# Peptidase C51 domain-containing protein: a 70-residue minibinder, mutation by mutation

The target is the Peptidase C51 domain-containing protein from Branchiibius.

Target sequence: MSRRSLLAVGLAATALLAGCSDTPTASQTFPALPTASTSATQLRVVTVAREQFEHPQSATTYSQGVDEAWCADFVSWVMKTAGTPLRNPNSGGWRIPGVYTLQDYFTKAGRFHRGGSAYRPAIGDVVMYDAPNRWGNHTNLVVSTSGDSFTTVGGNQPGGITVTTQNVTDAGILGYGSLPRS

Starting design: MDFERDPYFSEFRDYYKQRFPRADEDNAVEAARFLIRRLRRLFGDDDSERGRSRRTLDALIREYRRFDRR

Backbone model:
């Protein structure tokens, strides 16, 4: 049973889900849409994301019918619908269904900004996480910023599509994928 | 690093597709990438059968797939 203590690694997800006080409470309110210093592309992305927060669709709408973790599908779908589709480096399509492939996309596009650097998230950024972040391997869209705090909307979170506030110093932020310059 | 050049990438991708026949290629690639990264974190670069055991892979796949499907 010695290697079966690796099942305890699978049980590490239990600590994230213990909910004993660490489970983030999703906001029921989407942040006010900013009007100053926000590009038309940023506004379209946030507007599409807000529409999905208020009127969520099924997970399989975002995943094109695939039964999979859909946080990256949600991000991809929002970008496509906002008129700034991503491009999956493996298939060439707009759906990038995984965080590591999102990171690869933004890196190749010259728009990946490492977590913990001097870069500060901007509205419309795709934030990408990995362990030890509280969501683990996950991704969300930035919809509001205030100093070192930022607010995201994301799919495949408890409650479906939810809004949460976090900090640039939070553990496990791989980085931010920025929108193309308009 | 190039995950597709990991010696187990094709095996993990194919194992996932066998387990989940409705997975498309993009989904299976992401599952394989997750397995590789997680195994490296757990075992370092140890190339033992321990990292490739069915029990370990299935536990990691359950972690990868633990999601709201609504």
């Amino acid at each position: 049973m010695s290697r079966r203590s690796l099942l305890a690694v699978g049980l590490a997800a239990t600590a994230l889900l213990a909910g004993c006080s660490d489970t983030p409470t999703a906001s029921q309110t989407f942040p006010a849409l900013p009007t100053a210093s926000t590009s038309a592309t940023q506004l379209r992305v946030v507007t599409v994301a807000r529409e999905q927060f208020e009127h969520p669709q099924s997970a399989t709408t975002y995943s094109q019918g695939v039964d999979e973790a859909w946080c990256a599908d949600f991000v991809s779908w929002v970008m496509k619908t906002a008129g700034t589709p991503l491009r999956n480096p493996n298939s060439g399509g707009w759906r990038i269904p995984g965080v590591y492939t999102l990171q690869d996309y933004f890196t190749k596009a010259g728009r990946f900004h490492r977590g913990g650097s001097a870069y500060r998230p901007a509205i419309g950024d795709v934030v990408m996480y990995d362990a030890p972040n509280r969501w683990g391997n996950h991704t969300n869209l930035v919809v509001s910023t205030s100093g070192d705090s930022f607010t995201t909307v994301g799919g495949n979170q408890p409650g479906g599509i939810t809004v949460t506030t976090q900090n640039v110093t939070d553990a496990g932020i791989l980085g931010y994928g920025s929108l193309p310059r308009s | 690093m190039d995950f597709e050049r990991d010696p187990y990438f094709s095996e993990f991708r194919d194992y996932y597709k066998q387990r989940f026949p409705r997975a498309d290629e993009d989904n299976a690639v992401e599952a394989a990438r997750f397995l590789i990264r997680r195994l490296r974190r757990l075992f370092g670069d140890d190339d033992s059968e321990r990292g490739r055991s069915r029990r370990t892979l299935d536990a990691l796949i359950r972690e990868y797939r633990r999601f709201d499907r609504r």

Every structure and every outcome described here is a computed prediction; none has been measured in an experiment.

## Step 1: D24I

D24I replaces an acidic loop residue with an aliphatic one, and predicted affinity falls sharply. The starting design stays the best design so far. Asp24 forms a salt bridge with the target's Arg95. Ile24 has no charge to offer that arginine, which probably contributes to the loss, but the model finds no reliable placement for the variant, so its new contacts are unknown.

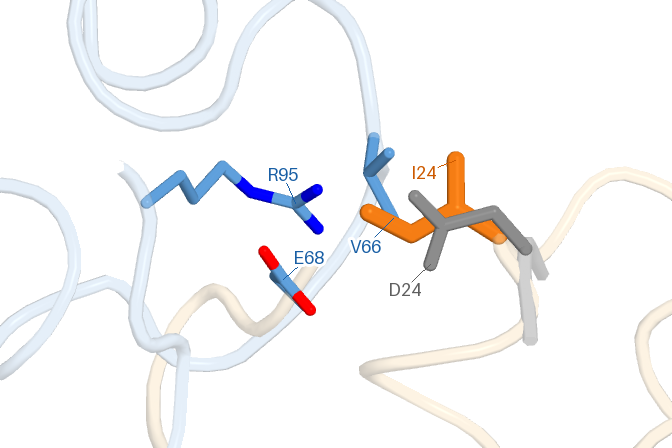
Close-up of D24I laid onto the earlier design's pose, with the old side chain in gray, the new one in orange and the target's Val66, Glu68 and Arg95 in blue. Dashes in these pictures mark polar contacts in a single prediction; a bond that most other predictions lack is treated as absent in the text.

## Step 2: D68Y

D68Y puts a large aromatic residue into the loop near the binder's C-terminus. The mutant is predicted to bind much worse and is not carried forward. In the starting design, the backbone of Asp68 hydrogen-bonds to the target's Trp70 and Asn156. Tyrosine is far bulkier than aspartate and may not fit here, though without a dependable pose this remains a guess.

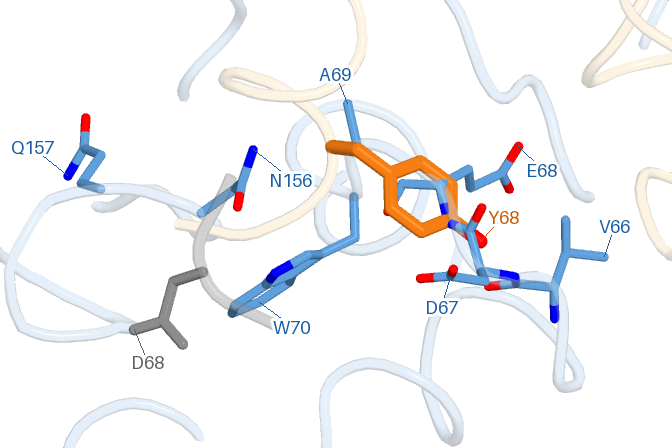
Close-up of D68Y laid onto the earlier design's pose, with the target's Val66, Asp67, Glu68, Ala69, Trp70, Asn156 and Gln157.

## Step 3: N27Y and R33K

N27Y and R33K, both in helix 2, are made together. The pair is predicted to strengthen binding and becomes the best design so far. Asn27 touches the target's Val66 and Glu68 and hydrogen-bonds to Glu68. Tyr27 keeps both neighbors, adds contacts with the target's Asp73, Arg95 and Pro97, and hydrogen-bonds to Asp73, Arg95 and the backbone of Ser63. Lys33 keeps what Arg33 had: contact with the target's Tyr100 and a hydrogen bond to Thr101.

The binder also shifts, losing Asp26's hydrogen bond to the target's Ser91 and one from the backbone of Asp68 to Trp70. The larger, aromatic yet polar Tyr27 is a likely source of the gain, but the mutations were not tested apart.

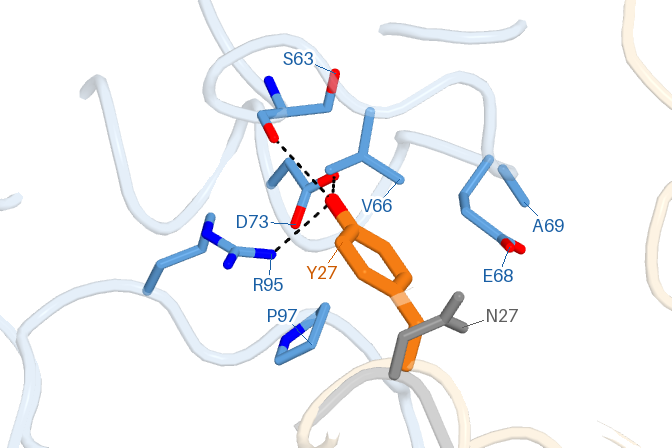
Close-up of N27Y, with the target's Ser63, Val66, Glu68, Ala69, Asp73, Arg95 and Pro97.

## Step 4: D26W

D26W, at the start of helix 2, is expected to give a much weaker binder. The best design so far keeps Asp26, which rests against the target's Pro97. Tryptophan is much larger and carries no negative charge, so crowding is one possible cause, but the model settles on no credible pose that could confirm it.

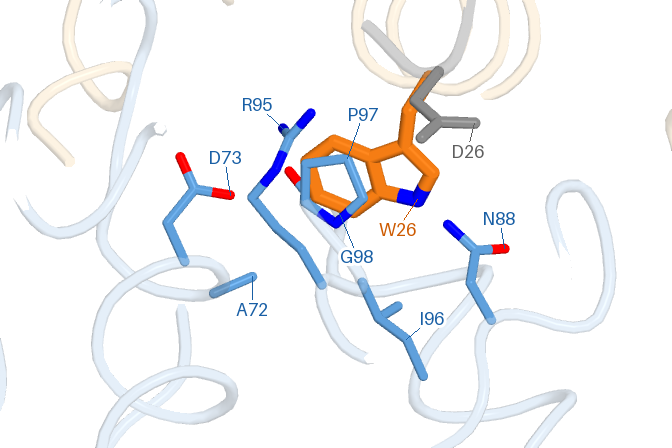
Close-up of D26W laid onto the earlier design's pose, with the target's Ala72, Asp73, Asn88, Arg95, Ile96, Pro97 and Gly98.

## Step 5: E30R and E63L

E30R in helix 2 is paired with E63L in helix 4, and the modelled interface deteriorates. Neither mutation is kept. Glu30 lies against the target's Pro97 and Gly98 and hydrogen-bonds to Thr101; Arg30 has no lasting contact with the target. Residue 63 has none before or after. The whole binder adopts a different pose, so the reversed charge at position 30 may matter, but the pair does not prove it.

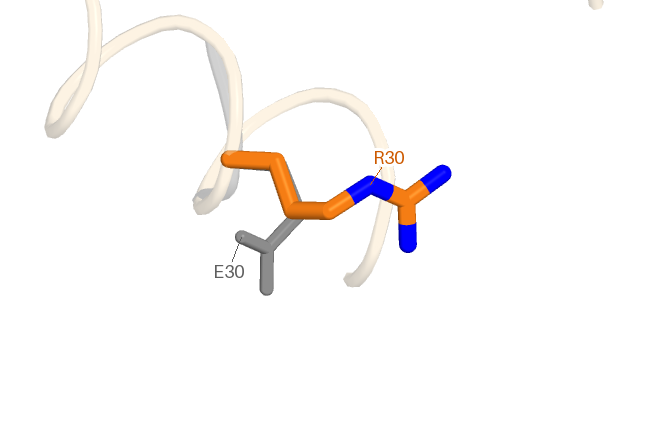
Close-up of E30R, with the old binder laid onto the new pose and no target residue close enough to be drawn.

## Step 6: A23L and V29A

A23L enlarges a loop residue while V29A trims one in helix 2. Together they are predicted to weaken binding severely, and the best design so far is unchanged. Ala23 only grazes the target's Val66 and Glu68, and Val29 has a similarly light touch on Asn90. Such small contacts do not explain so large a loss, and the variant has no trustworthy pose to examine. Either change in size could be responsible.

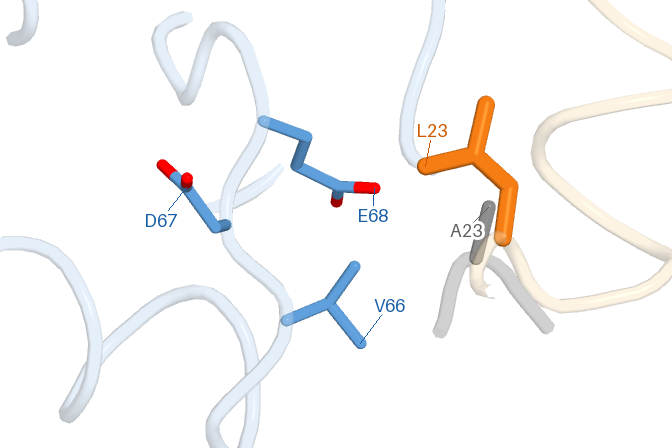
Close-up of A23L, with the target's Val66, Asp67 and Glu68.

## Step 7: Y27D and F67Y

Y27D in helix 2 comes with F67Y in the C-terminal loop. Predicted affinity drops steeply, so Tyr27 and Phe67 remain. Asp27 makes a salt bridge with the target's Arg95 but keeps only Val66 from the tyrosine's wider set of contacts, and it sits near Glu68, where two negative charges should repel.

Tyr67 touches the target's Trp70, and its backbone hydrogen-bonds to Asn156, while Phe67's contacts with Glu68 and Ala69 disappear. In the shifted pose, Tyr16 loses its contact and hydrogen bond with the target's Glu68. Arg65 exchanges a salt bridge with Glu68 for one with Asp67, and Asp26 regains its hydrogen bond to Ser91. The two mutations cannot be separated here.

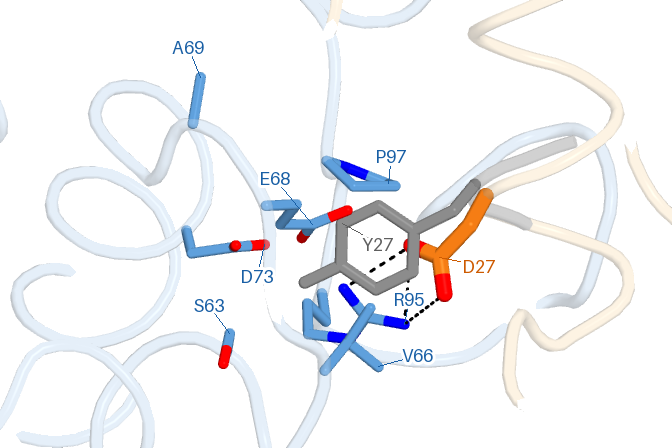
Close-up of Y27D, with the target's Ser63, Val66, Glu68, Ala69, Asp73, Arg95 and Pro97.

## Step 8: V29H

V29H, a single mutation in helix 2, is predicted to bind far worse, and Val29 stays. The valine lightly touches the target's Asn90. Histidine is both larger and more polar, and that polarity may suit the spot poorly. The model gives no firm pose for the variant, so the contacts cannot settle the matter.

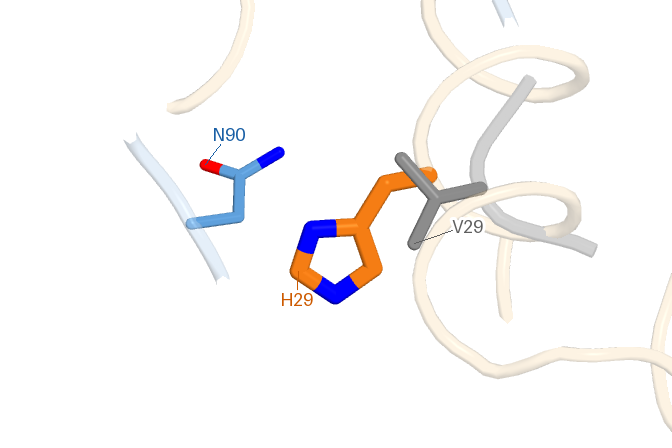
Close-up of V29H, with the target's Asn90.

## Step 9: Y27W

Y27W exchanges one aromatic residue for another, and the result is expected to be a weaker binder. Tyr27 is retained. Trp27 touches the target's Glu68, Ala69 and Pro97, but the contacts with Val66, Asp73 and Arg95 are gone, as are all of the tyrosine's hydrogen bonds. The pose shifts as well. Since tryptophan is also large and aromatic, the tyrosine's hydroxyl group probably accounts for part of the difference.

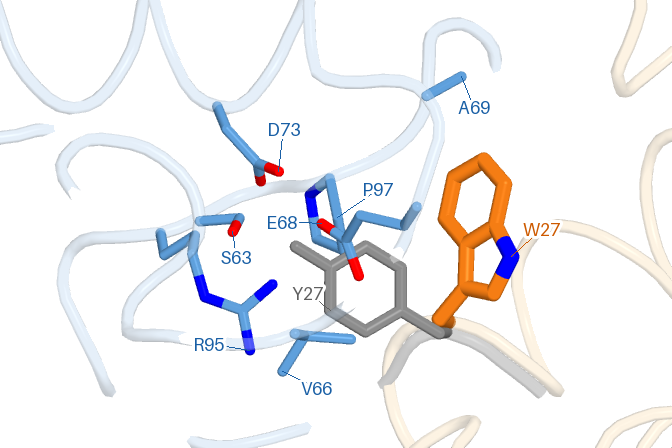
Close-up of Y27W, with the target's Ser63, Val66, Glu68, Ala69, Asp73, Arg95 and Pro97.

## Step 10: F34D and R69M

F34D in helix 2 and R69M in the C-terminal loop are tried together. The modelled interface deteriorates badly, and both original residues stay. Phe34 sits against the target's Asn137, while Arg69 makes slight contact with Asp67. The first mutation removes an aromatic surface and the second a positive charge beside an acidic residue. Either could hurt, and no reliable pose distinguishes them.

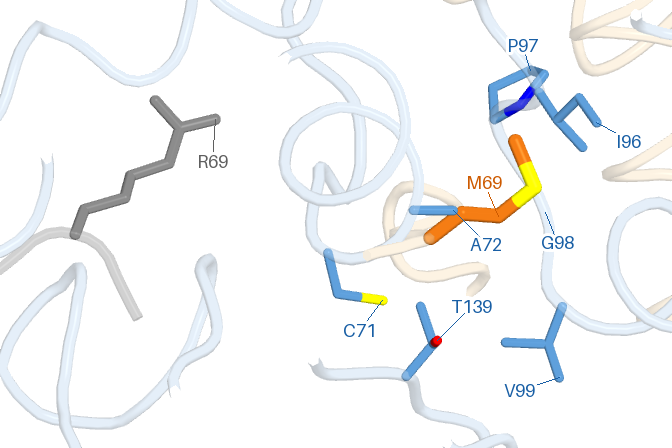
Close-up of R69M laid onto the earlier design's pose, with the target's Cys71, Ala72, Ile96, Pro97, Gly98, Val99 and Thr139.

## Step 11: F3Y and R38D

F3Y, in the N-terminal loop, accompanies R38D in helix 2. The double mutant is predicted to bind much worse, leaving the best design so far in place. Phe3 contacts the target's Tyr100; Arg38 has no steady partner. F3Y is a modest change that adds a hydroxyl group, whereas R38D reverses a charge, but with no dependable pose the cause stays open.

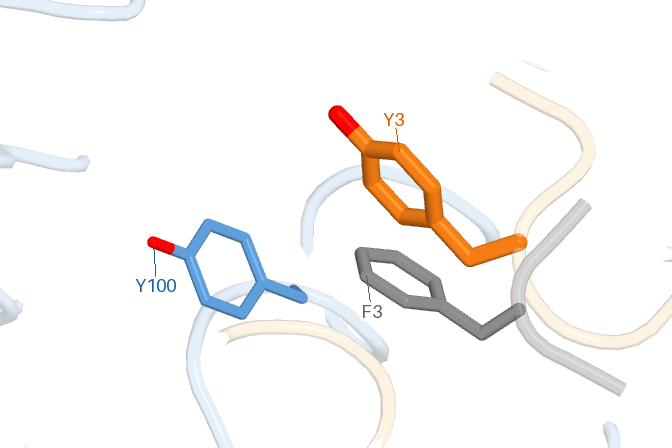
Close-up of F3Y, with the target's Tyr100.

## Step 12: V29I

V29I lengthens the aliphatic side chain in helix 2, and predicted affinity rises. This single mutation becomes part of the best design so far. Ile29 makes fuller contact with the target's Asn90 than Val29 did, plausibly because it is slightly larger. Elsewhere, Asp26 hydrogen-bonds to the target's Ser91, and the side chain of Asp68 reaches the backbone of Gly160.

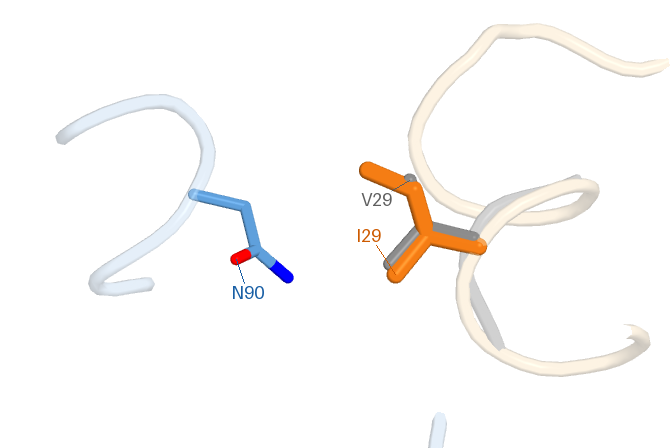
Close-up of V29I, with the target's Asn90.

## Step 13: R41A and F67Y

R41A in helix 2 is combined with F67Y in the C-terminal loop. A sharp fall in predicted affinity follows, and neither is adopted. Arg41 rests on the target's Ala131, a contact that Ala41 is too short to keep. Phe67 touches the target's Glu68, Ala69, Trp70 and Asn156; Tyr67 instead meets Gly136 and Asn137, with a backbone hydrogen bond to Asn156.

The pose shifts, and Arg70 gains contact with the target's Pro158. Tyr27 loses its hydrogen bond to Arg95, and Asp68 loses those to the backbone of Gly159 and Gly160. The damage cannot be assigned to one mutation.

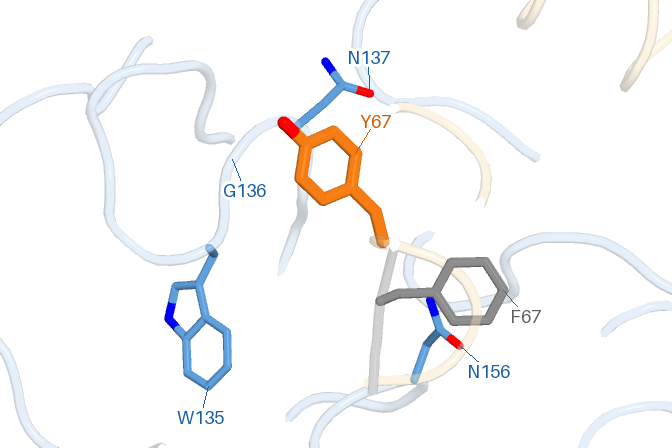
Close-up of F67Y, with the old binder laid onto the new pose and the target's Trp135, Gly136, Asn137 and Asn156.

## Step 14: R38K and D68S

R38K in helix 2 and D68S in the C-terminal loop are predicted to strengthen binding together, and both enter the best design so far. Arg38 only brushes the target's Ala131, whereas Lys38 forms a salt bridge with Asp130. Asp68's side chain hydrogen-bonds to the backbone of the target's Gly159 and Gly160; that of Ser68 bonds to the backbone of Gln157, while its own backbone bonds to Asn156.

Tyr27's hydrogen bond to the target's Arg95 and Arg41's contact with Ala131 are lost. The new charge pair is a reasonable explanation for the gain, but the serine may contribute too.

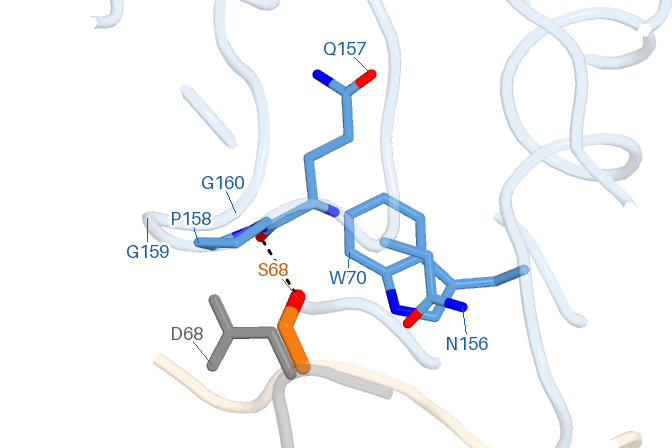
Close-up of D68S, with the target's Trp70, Asn156, Gln157, Pro158, Gly159 and Gly160.

## Step 15: R37E and R55H

R37E in helix 2 and R55H in helix 4 leave predicted affinity about where it was, and they are not carried forward. Glu37 still touches the target's Tyr100 but loses Arg37's salt bridge with Asp130, as expected when an acid replaces a base. Residue 55 has no steady contact either way. A new salt bridge from Asp26 to the target's Arg95 and a hydrogen bond from Arg41 to the backbone of Ala131 may offset the loss.

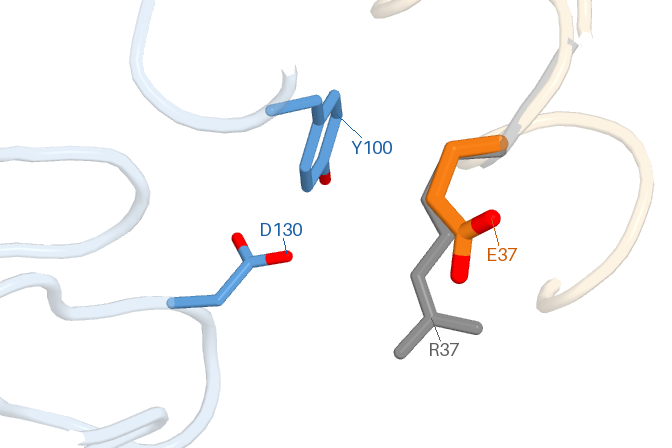
Close-up of R37E, with the target's Tyr100 and Asp130.

## Step 16: R54D and S68A

R54D in helix 4 and S68A in the C-terminal loop also produce almost no change in predicted binding. The best design so far keeps Arg54 and Ser68. Ala68 cannot make the serine's side-chain hydrogen bond to Gln157, but it touches the target's Asn156, Gln157 and Pro158 and keeps its backbone bond to Asn156. Residue 54 lacks a steady target contact in both versions, and Asp26 gains a salt bridge with the target's Arg95.

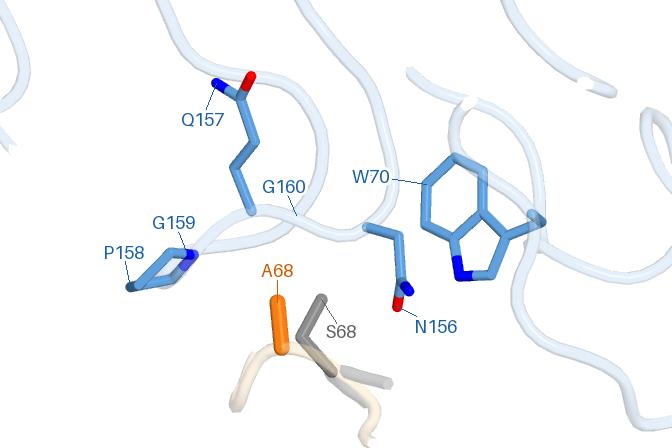
Close-up of S68A, with the target's Trp70, Asn156, Gln157, Pro158, Gly159 and Gly160.

## Step 17: E30P and R70I

E30P in helix 2, together with R70I near the C-terminus, is expected to be a far weaker binder. Both mutations are dropped. Glu30 contacts the target's Pro97 and Gly98 and hydrogen-bonds to Thr101, while Arg70 has no steady contact. Proline commonly disrupts helices, a likely problem here, although the variant's pose is too uncertain to show it.

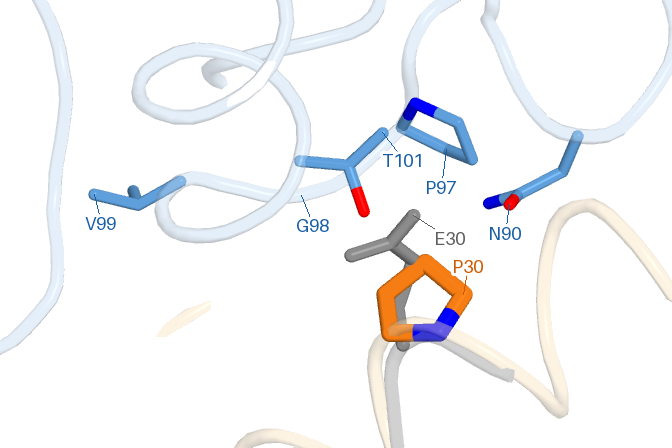
Close-up of E30P laid onto the earlier design's pose, with the target's Asn90, Pro97, Gly98, Val99 and Thr101.

## Step 18: R41A and R55D

R41A in helix 2 and R55D in helix 4 leave the modelled interface essentially as strong as before, so the best design so far is not replaced. Arg41 has only a faint contact with the target's Asp130 and Ala131, and Ala41 has none. Residue 55 touches nothing steadily in either form. Little contact was there to lose, which fits the flat result.

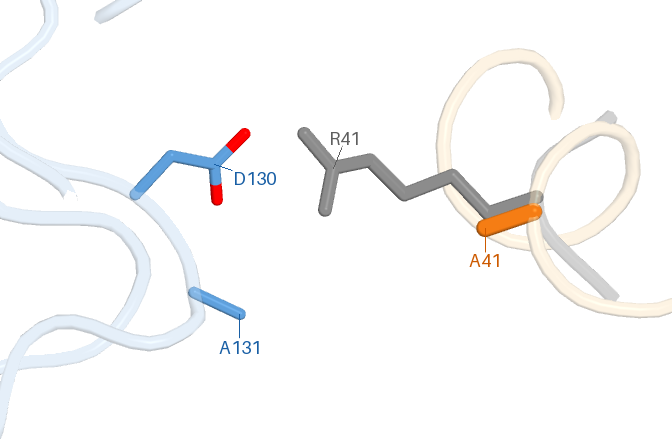
Close-up of R41A, with the target's Asp130 and Ala131.

## The final design

The overall best is the design from step 14, which carries N27Y, V29I, R33K, R38K and D68S. It is predicted to bind far better than the starting design.

Final design: MDFERDPYFSEFRDYYKQRFPRADEDYAIEAAKFLIRKLRRLFGDDDSERGRSRRTLDALIREYRRFSRR

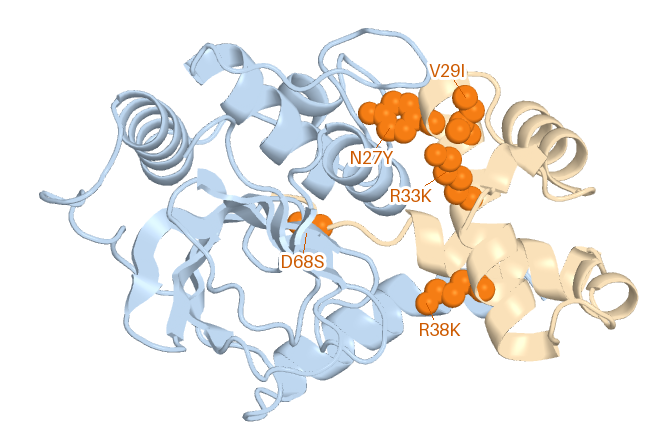
The whole final complex, with the target in pale blue, the binder in pale orange and the side chains that differ from the start as orange spheres.

## What this target wants from a binder

The predictions favor a binder whose helix 2 carries much of the interface. Position 27 wants tyrosine, which is large, aromatic and able to hydrogen-bond among the target's Ser63, Val66, Glu68, Asp73 and Pro97. Tryptophan alone is predicted to be worse there, and aspartate did badly in a pair. Position 29, facing the target's Asn90, favors isoleucine over valine and disfavors histidine; alanine also failed, but alongside A23L.

Acidic residues suit positions 24 and 26, near the target's Arg95, Ser91 and Pro97: replacing either with a large uncharged residue is predicted to be very costly. Glu30 appears worth keeping beside Pro97, Gly98 and Thr101, although both of its replacements were tested in pairs.

Near the target's Asp130, lysine at position 38 is promising, with its credit shared with D68S. Positions 37 and 41 look more tolerant, since changes there can leave predicted binding level. In the C-terminal loop, position 68 seems to want a small residue: serine and alanine are both accepted in pairs, while tyrosine alone is strongly disfavored. Phe3, Phe34 and Phe67 are best left aromatic and unaltered for now, because every pair that changed one of them fell sharply, though none was tested alone.